# Fitting a nanobody to Right origin-binding protein

A protein surface built largely from helices poses an awkward chemical problem. Greasy side chains lie next to charged and polar ones, so a binder that covers the first kind risks stripping water from the second and offering nothing in return. Here a nanobody faces such a surface on Right origin-binding protein, a bacterial transcription regulator.

Target sequence: MMQEEIIHSLTQWINQNLGKQLSIDEVAAKSGYSKWHLQRMFRAVTQQTLGDYIRERRLEMAADALCKTRRPVFDIALQFGYDSQQTFSRVFRRQFDQTPTAYRQAMRSQILRGSSAPRHESARGERHTPLASGIL

Starting nanobody: EVQLVESGGGLVQPGGSLTLSCAASGFLIPLYSMAWYRQAPGKKRELVAGINFFDLTLYDDSVKGRFTISRDNAKNSVYLQMNSLRAEDTAVYYCARFRFSNLNPANGVWGQGTLVTVSS

Backbone model:
């Protein structure tokens, strides 16, 4: 069985389970490999550690929630396992080069004004999928 | 080595369809944000469509309802289905990879591009 297929399948499972606490032990149990072997295999295939992958993907989910909802930043931070908005903001800024509040404001401003991509004249004259613009 | 190779461009009449493909090597597409950009002569490179690792998609307003971005994780490829093509869609189309959702064209990993020409 190719290591790439195993890791690819595992990342899909991880992505579907990011809404809850995931430890390396839980991921190893799902994979059927020892924690040490899994982490080596994961790094060889993905060029990053399993822990960094999970953290980065949780922050991407948080960024998505910031763009799609009006939920307080603190509530989003709690959902993704941060016990303070200050800690969440620091980690978020490291990944996205903006605070959570600034990121939300920039993405909503792009949606409302139409970024260079959404500012093109629409042949249909509608904006039925504005929430997708904040994913990237 | 990280590479993105676009294919499927060509000459097509207005109202026609094309499917662009982007084959990735050196990384796994589901781990990244992927996007199609285009650049018409004399214009700056513009976002066309994006897809993140949660399968959330976005589109430029000028292509909504006509273009569809998708990926095939087994083939490690991203696609752009382009329908109802117009002369204004004429451009070089680029596949791009971004580690995070804060896309800046200067921070992407880019393919070489594939030319799409829409004319009578």
């Amino acid at each position: 069985m190719m290591q790439e297929e195993i890791i690819h399948s595992l990342t899909q499972w991880i992505n579907q389970n990011l809404g809850k606490q995931l430890s390396i032990d839980e991921v190893a149990a799902k994979s059927g490999y020892s924690k040490w072997h899994l982490q080596r295999m994961f790094r060889a295939v993905t060029q990053q550690t399993l822990g960094d992958y999970i953290r980065e993907r949780r922050l991407e989910m948080a960024a998505d929630a910031l763009c799609k909802t009006r939920r307080p930043v603190f509530d989003i931070a709690l959902q993704f396992g941060y016990d303070s908005q200050q800690t969440f903001s620091r980690v978020f800024r490291r990944q996205f080069d903006q605070t959570p509040t600034a990121y939300r404001q920039a993405m909503r401003s792009q949606i409302l004004r139409g970024s260079s991509a959404p500012r093109h004249e629409s042949a249909r004259g509608e904006r039925h999928t504005p929430l997708a613009s904040g994913i990237l | 080595e990280v590479q993105l190779v676009e294919s499927g461009g060509g000459l097509v009449q207005p109202g026609g369809s094309l499917t662009l493909s982007c084959a990735a090597s050196g990384f796994l597409i589901p781990l990244y944000s992927m996007a199609w950009y285009r650049q018409a002569p004399g214009k700056k490179r513009e976002l066309v469509a994006g897809i993140n690792f949660f399968d959330l998609t976005l589109y430029d307003d000028s292509v909504k309802g006509r273009f569809t971005i998708s990926r095939d994780n087994a083939k490690n490829s991203v696609y752009l289905q382009m329908n109802s093509l117009r002369a204004e869609d004429t451009a070089v189309y680029y596949c791009a990879r971004f580690r995070f959702s804060n896309l800046n064209p200067a921070n992407g990993v880019w393919g070489q591009g594939t030319l799409v020409t829409v004319s009578s």

Every structure and effect described here is a computed prediction that no experiment has confirmed. Residues are numbered sequentially along each chain, without an antibody numbering scheme, and CDR1, CDR2 and CDR3 are the nanobody's variable loops. Each candidate makes one mutation in the best design so far and is ranked against it.

## 1. Asparagine in place of Ser101

The nanobody's Ser101 lies in CDR3. Its contacts are unknown, because the starting design cannot be placed reliably on the target. Swapping its hydroxyl for a larger amide has a negative predicted effect. The candidate's placement is also uncertain, leaving no structural explanation.

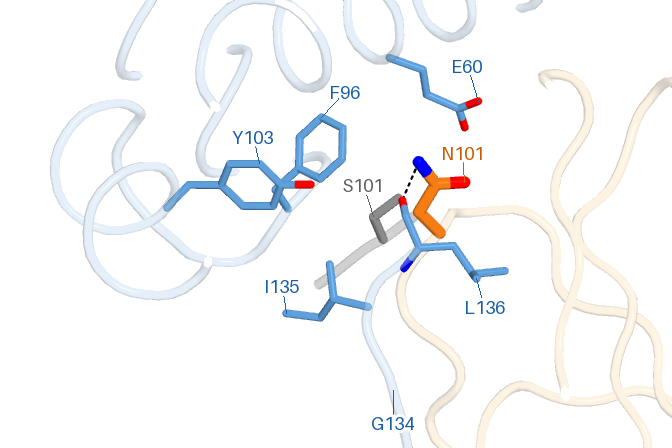
Asparagine (orange) in place of Ser101 (gray), with target residues including Glu60, Phe96 and Leu136 in blue. In every panel, a dashed line is a polar contact in that particular model; the text goes by what most predictions agree on, which may be fewer bonds.

## 2. Asparagine in place of Arg99

This mutation shortens a CDR3 side chain and removes its positive charge, again with no known contacts to go on. It is predicted to diminish binding. No trustworthy arrangement of the complex emerges to show why.

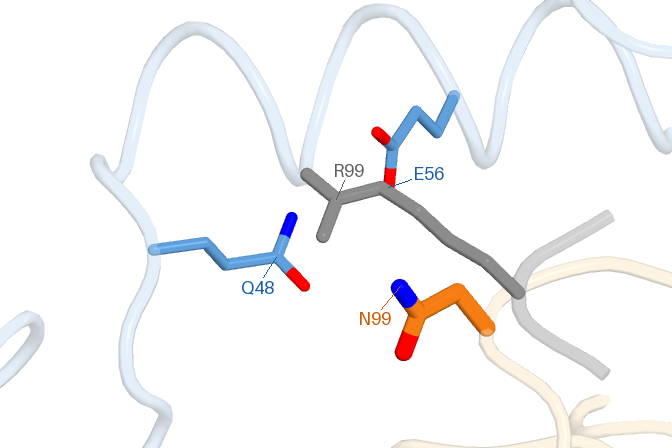
Asparagine in place of Arg99, with the target's Gln48 and Glu56.

## 3. Leucine in place of Asn102

Further along CDR3, a polar residue with undetermined partners gives way to a hydrophobic one of similar size. The predicted effect is negative. How this candidate sits on the target is unresolved, and so is the cause.

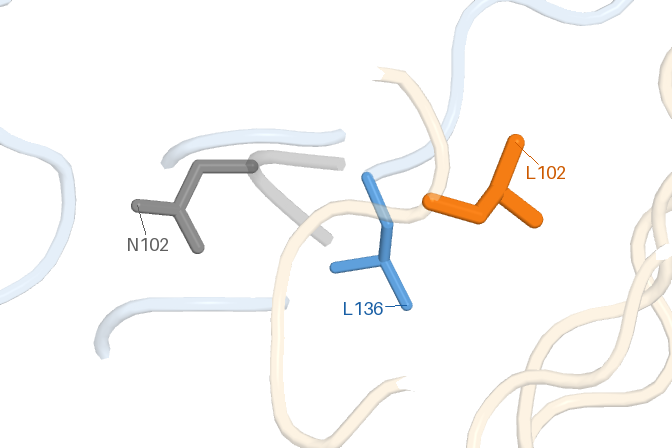
Leucine in place of Asn102, with the earlier nanobody overlaid on the new pose and the target's Leu136 shown.

## 4. Methionine in place of Phe53

In CDR2, a flexible sulfur-containing chain replaces a rigid ring whose contacts are likewise unknown. Methionine is predicted to destabilize the complex. The structure is too uncertain to interpret, and the starting design stays in front.

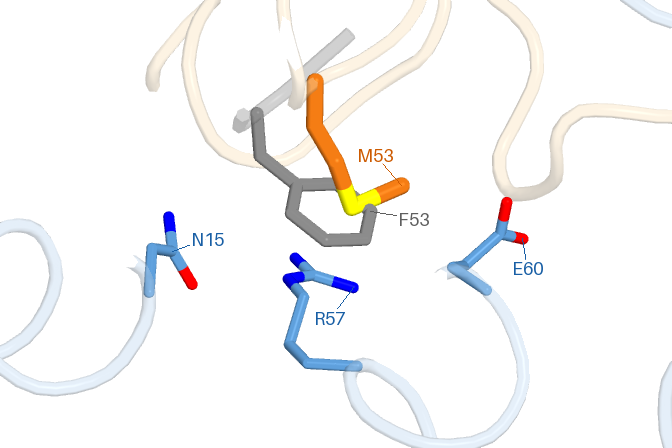
Methionine in place of Phe53, with the target's Asn15, Arg57 and Glu60.

## 5. Histidine in place of Phe54

The neighboring CDR2 phenylalanine, also without assignable contacts, becomes a smaller, more polar ring. This is predicted to boost binding, and His54 is carried forward.

The nanobody now takes up a well-defined position, with His54 resting against the target's Met61 and hydrogen bonding to its Asp64. That bond, which a phenylalanine ring cannot make, may help settle the loop.

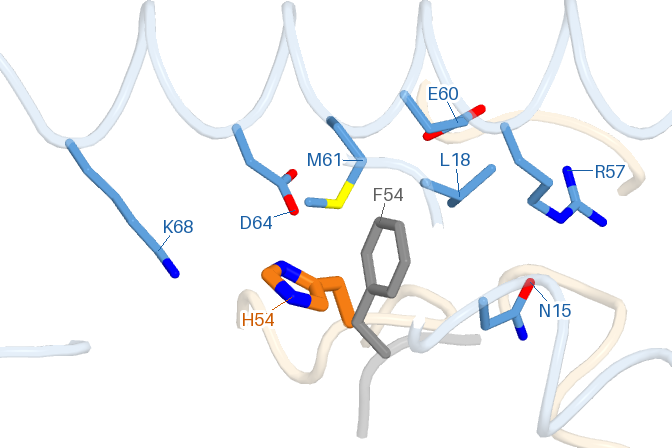
Histidine in place of Phe54, with target residues including Met61 and Asp64.

## 6. Tyrosine in place of Phe53

In the best design so far, CDR2's Phe53 nestles among the target's Asn15, Leu18, Arg57, Glu60 and Met61. Tyrosine adds a hydroxyl to that ring. The predicted effect is strongly negative, and the complex loses its defined arrangement. Since methionine also fell short, the site may prefer a ring that is both flat and nonpolar.

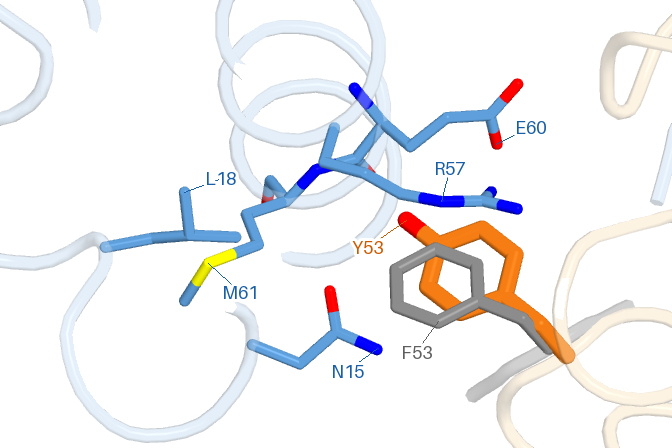
Tyrosine in place of Phe53, with target residues including Leu18, Arg57 and Met61.

## 7. Isoleucine in place of Asn102

Asn102 of CDR3 lies against the target's Phe96. Putting branched, hydrophobic isoleucine there is predicted to diminish binding. The new contacts cannot be read with confidence, but the similar result with leucine suggests that the polar amide is useful to this loop.

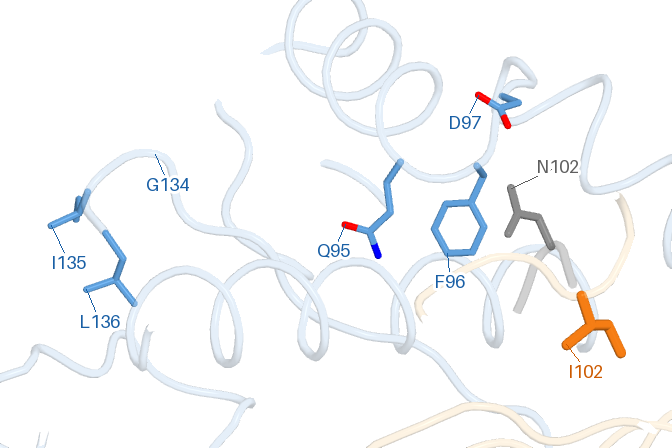
Isoleucine in place of Asn102, with target residues including Gln95, Phe96 and Asp97.

## 8. Histidine in place of Arg99

CDR3's Arg99 forms a salt bridge with the target's Glu56. Histidine, shorter and mostly neutral, is predicted to destabilize the complex severely. The nanobody no longer has a dependable placement, plausibly because histidine lacks the reach and charge to pair with the glutamate.

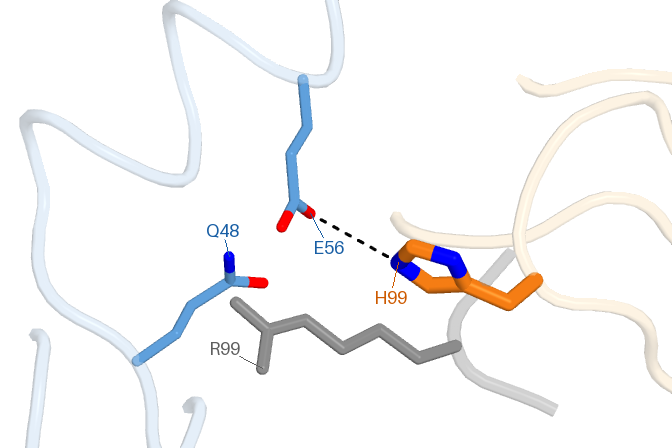
Histidine in place of Arg99, with the target's Gln48 and Glu56.

## 9. Tryptophan in place of Pro30

Pro30, in CDR1, only grazes the target's Asn15. Exchanging it for bulky tryptophan has a positive predicted effect, and Trp30 joins His54 in the best design so far.

The indole ring lies across the target's Ile7, His8 and Thr11, and the nanobody shifts. Its Leu28, His54 and Asp61 now meet the target's Glu4, Asn15 and Gly114, respectively. Meanwhile its Leu31 leaves the target's Thr11, and its Asn52 and His54 lose their hydrogen bonds to the target's Asp64. Broader coverage of the target's first helix probably outweighs those losses.

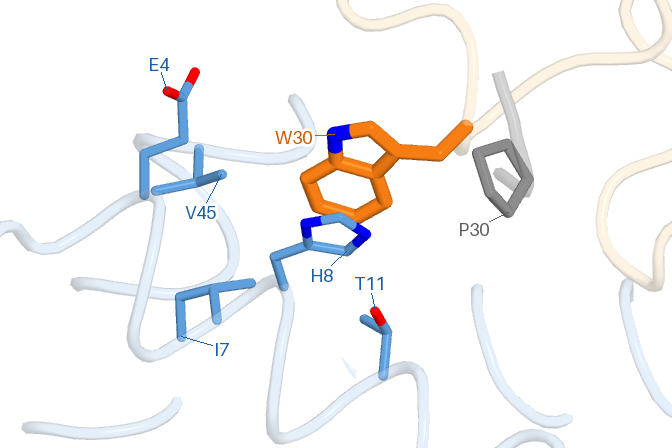
Tryptophan in place of Pro30, with target residues including Ile7, His8 and Thr11.

## 10. Tyrosine in place of Arg99

Arg99 still pairs with the target's Glu56, and tyrosine gives CDR3 a large, uncharged hydrogen bond donor there. It is predicted to diminish binding sharply.

Tyr99 hydrogen bonds to the target's Gln48 instead. As the nanobody moves, its Asp61 and Asn102 part from the target's Gly114 and Phe96. Together with asparagine and histidine, this result suggests that a neutral polar group cannot stand in for the charge pair.

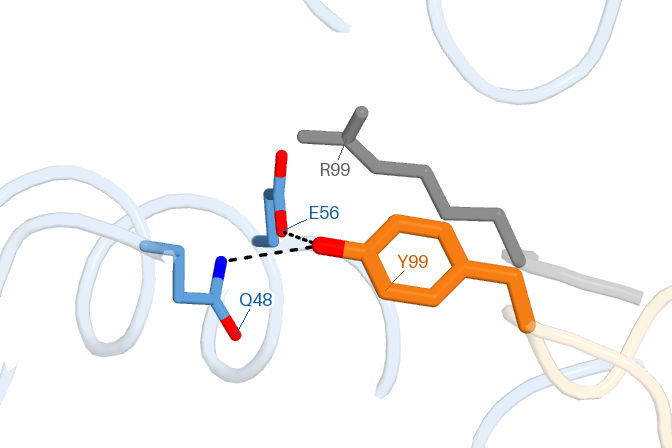
Tyrosine in place of Arg99, with the target's Gln48 and Glu56.

## 11. Proline in place of Ser101

Ser101 of CDR3 hydrogen bonds to the target's Glu60 through both backbone and side chain. With proline here, the predicted effect is negative.

In the shifted complex, Pro101 presses against the target's Phe96, Ile135 and Leu136. The nanobody's Arg99 gains a hydrogen bond to the target's Gln48, while its Asp61 leaves the target's Gly114. Proline has neither a hydroxyl nor a backbone NH, and its nonpolar contacts apparently do not repay the lost bonds to Glu60.

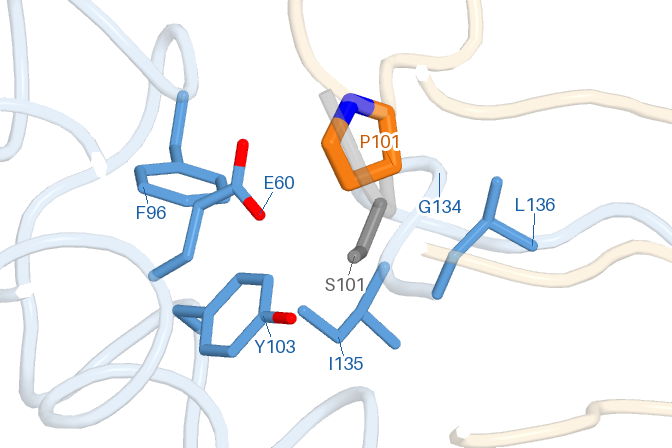
Proline in place of Ser101, with target residues including Glu60, Phe96, Ile135 and Leu136.

## 12. Tyrosine in place of Leu31

CDR1's Leu31 touches the target's Thr46 and Tyr53, and its backbone hydrogen bonds to the target's Arg57. The larger tyrosine is predicted to destabilize the complex greatly.

Tyr31 keeps those partners and adds the target's Thr11 and Val45. The nanobody's Trp30 even gains a hydrogen bond to Thr11, and its Asp61 trades the target's Gly114 for a salt bridge with Arg113. In CDR2, however, Phe53 and His54 slip off the target's Leu18 and Asn15. The extra bulk may push the nanobody out of register, though the contacts do not explain so large a drop.

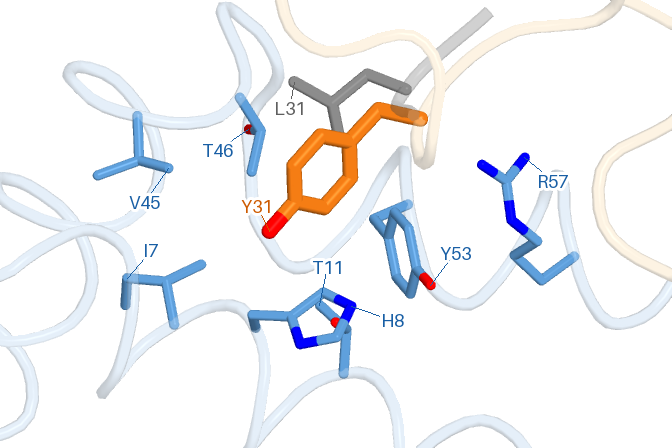
Tyrosine in place of Leu31, with target residues including Thr11, Val45, Thr46 and Tyr53.

## 13. Asparagine in place of Trp30

From CDR1, Trp30 covers the target's Ile7, His8 and Thr11. A small, polar asparagine is predicted to diminish binding.

Asn30 merely brushes the target's His8, Thr11 and Gln12. The nanobody repositions, restoring Leu31's contact with the target's Thr11 and Asn52's bond to the target's Asp64. However, its Leu28, His54 and framework Asn73 lose the target's Glu4, Asn15 and His8. The amide seems too small to cover this helix.

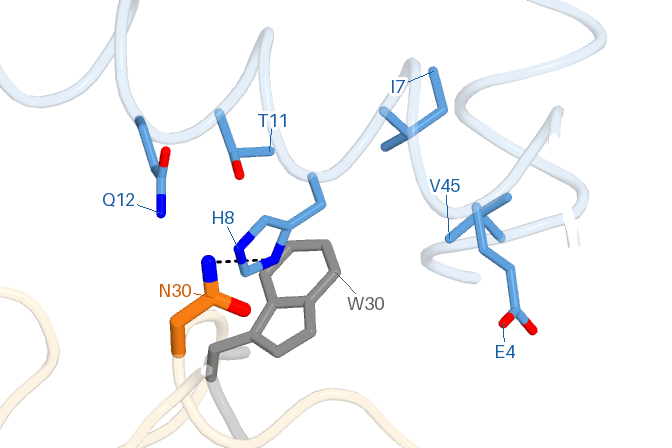
Asparagine in place of Trp30, with target residues including Ile7, His8, Thr11 and Gln12.

## 14. Threonine in place of Trp30

Here the same tryptophan, lying over the target's Ile7, His8 and Thr11, becomes a short, branched threonine. The predicted effect is negative.

Thr30 makes only glancing contact with the target's Thr11, Asn15, Tyr53 and Arg57. The interface rearranges much as it does with asparagine, and the nanobody's Leu28 slides from the target's Glu4 to His8. Lost surface is again the likely cost.

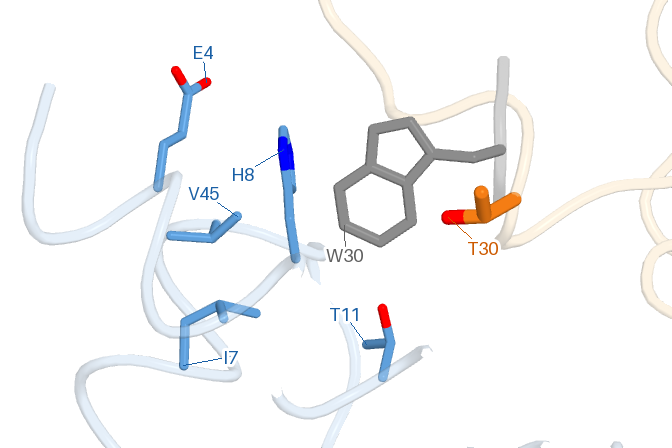
Threonine in place of Trp30, with target residues including Glu4, Ile7, His8 and Thr11.

## 15. Serine in place of Leu56

Leu56 of CDR2 rests against the target's Asp64. Serine is predicted to stabilize the complex, and it is kept alongside Trp30 and His54.

Ser56 hydrogen bonds to that aspartate, while the nanobody adjusts and His54 leaves the target's Asn15. A hydroxyl is probably a better neighbor for a carboxylate than a hydrocarbon, which displaces water without replacing its bonds.

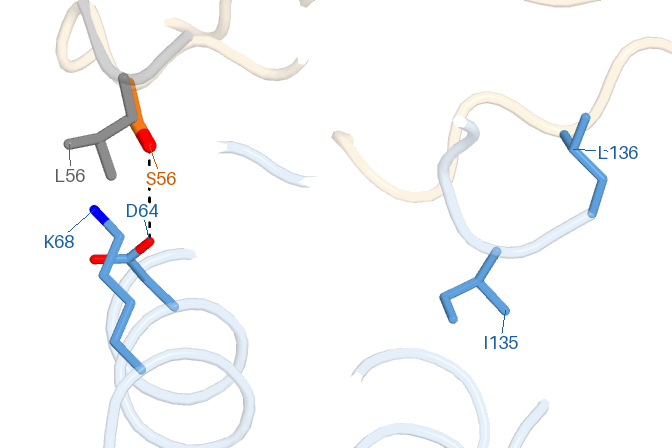
Serine in place of Leu56, with target residues including Asp64 and Lys68.

## 16. Proline in place of Trp30

Trp30 now reaches the target's Val45 as well as Ile7, His8 and Thr11. Returning CDR1 to its starting proline has a strongly negative predicted effect.

Of those partners, Pro30 retains only His8. The nanobody's Leu28 moves from the target's Glu4 to His8, its Leu31 picks up Thr11, and its Asn73 loses His8. As with the other small replacements, the neighbors appear unable to make up for the missing indole.

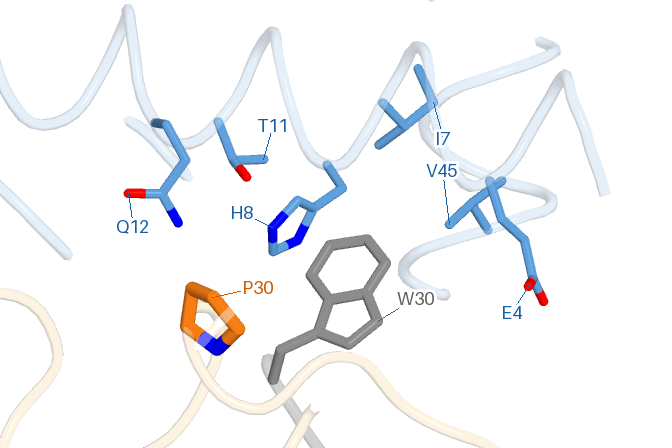
Proline in place of Trp30, with target residues including Ile7, His8, Thr11 and Val45.

## 17. Phenylalanine in place of His54

CDR2's His54 now leans on the target's Met61. Restoring the starting phenylalanine is predicted to boost binding, so this candidate becomes the best design so far.

Phe54 settles among the target's Asn15, Leu18, Arg57, Glu60 and Met61, taking over Asn15, Leu18 and Met61 from its neighbor Phe53. The shift also brings the nanobody's Tyr37 and Leu103 against the target's Ala132 and Leu136.

This reverses the preference seen in candidate 5, and context is the likely reason. Histidine lost its bond to the target's Asp64 when Trp30 arrived, and Ser56 now supplies one, which may leave position 54 better used for nonpolar packing. No candidate separates the roles of Trp30 and Ser56 in this reversal.

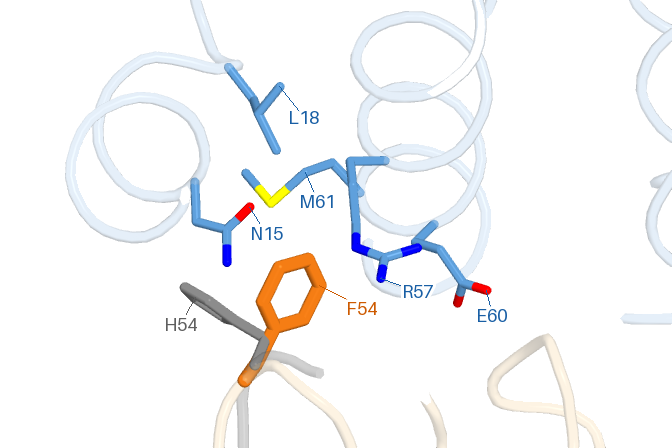
Phenylalanine in place of His54, with the target's Asn15, Leu18, Arg57, Glu60 and Met61.

## 18. Leucine in place of Phe100

Phe100 of CDR3 sits among the target's Glu56, Glu60, Gln95 and Phe96. Leucine, smaller but still hydrophobic, is predicted to destabilize the complex.

Leu100 keeps all those partners except Glu60. Elsewhere the nanobody's Ser33 bonds to Glu60 and its Phe53 regains the target's Asn15 and Leu18, but its Tyr37, Asn52 and Phe54 each lose some contact. The broad ring may be what holds the surrounding loops in position.

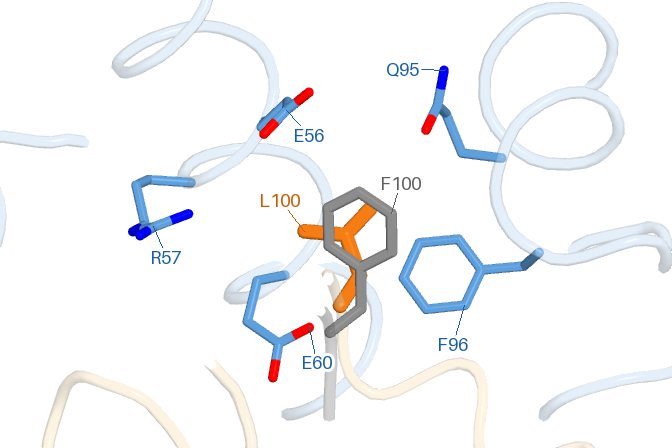
Leucine in place of Phe100, with target residues including Glu56, Glu60, Gln95 and Phe96.

## The resulting design

Candidate 17 is the best overall, with predicted binding far better than the start's. It differs from the start only by tryptophan in place of Pro30 and serine in place of Leu56.

Final nanobody: EVQLVESGGGLVQPGGSLTLSCAASGFLIWLYSMAWYRQAPGKKRELVAGINFFDSTLYDDSVKGRFTISRDNAKNSVYLQMNSLRAEDTAVYYCARFRFSNLNPANGVWGQGTLVTVSS

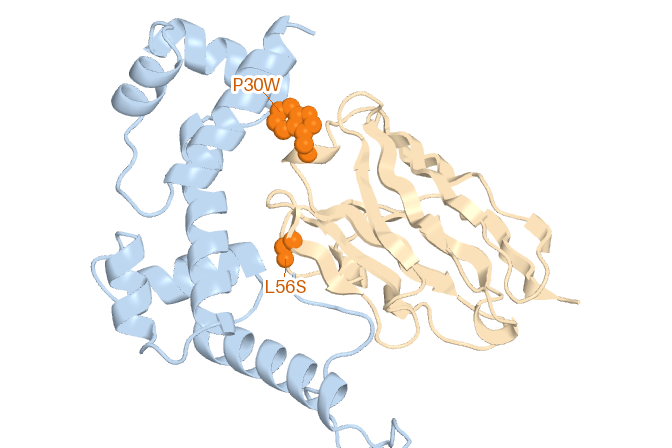
The whole final complex, with the target in pale blue, the nanobody in pale orange, and the Trp30 and Ser56 side chains as orange spheres.

## What this target wants from a binder

The predictions favor broad aromatic side chains laid against the target's helices. Tryptophan at binder position 30 covers the target's Ile7, His8, Thr11 and Val45. Phenylalanines at 53 and 54 share the region around the target's Leu18, Arg57, Glu60 and Met61, although the preference at 54 depends on the rest of the design. Phenylalanine at 100 spans the target's Glu56, Glu60, Gln95 and Phe96.

They also favor a suitable polar partner for the site's central acidic residues: arginine at 99 for the target's Glu56, serine at 101 for Glu60, and serine at 56 for Asp64. The binder's Asn102 bonds to the backbone of the target's Phe96, and leucine is preferred over tyrosine at 31. The binder's Tyr37, Leu58, Leu103 and Pro105 hold the target's C-terminal tail in the model, but no mutation tests their importance.

The predictions argue against small residues at 30, losing the charge at 99, methionine or tyrosine at 53, leucine at 100, proline or asparagine at 101, and greasy side chains at 56 or 102. Extra contacts at one position are no guarantee of better predicted binding, since a single mutation can move the whole nanobody.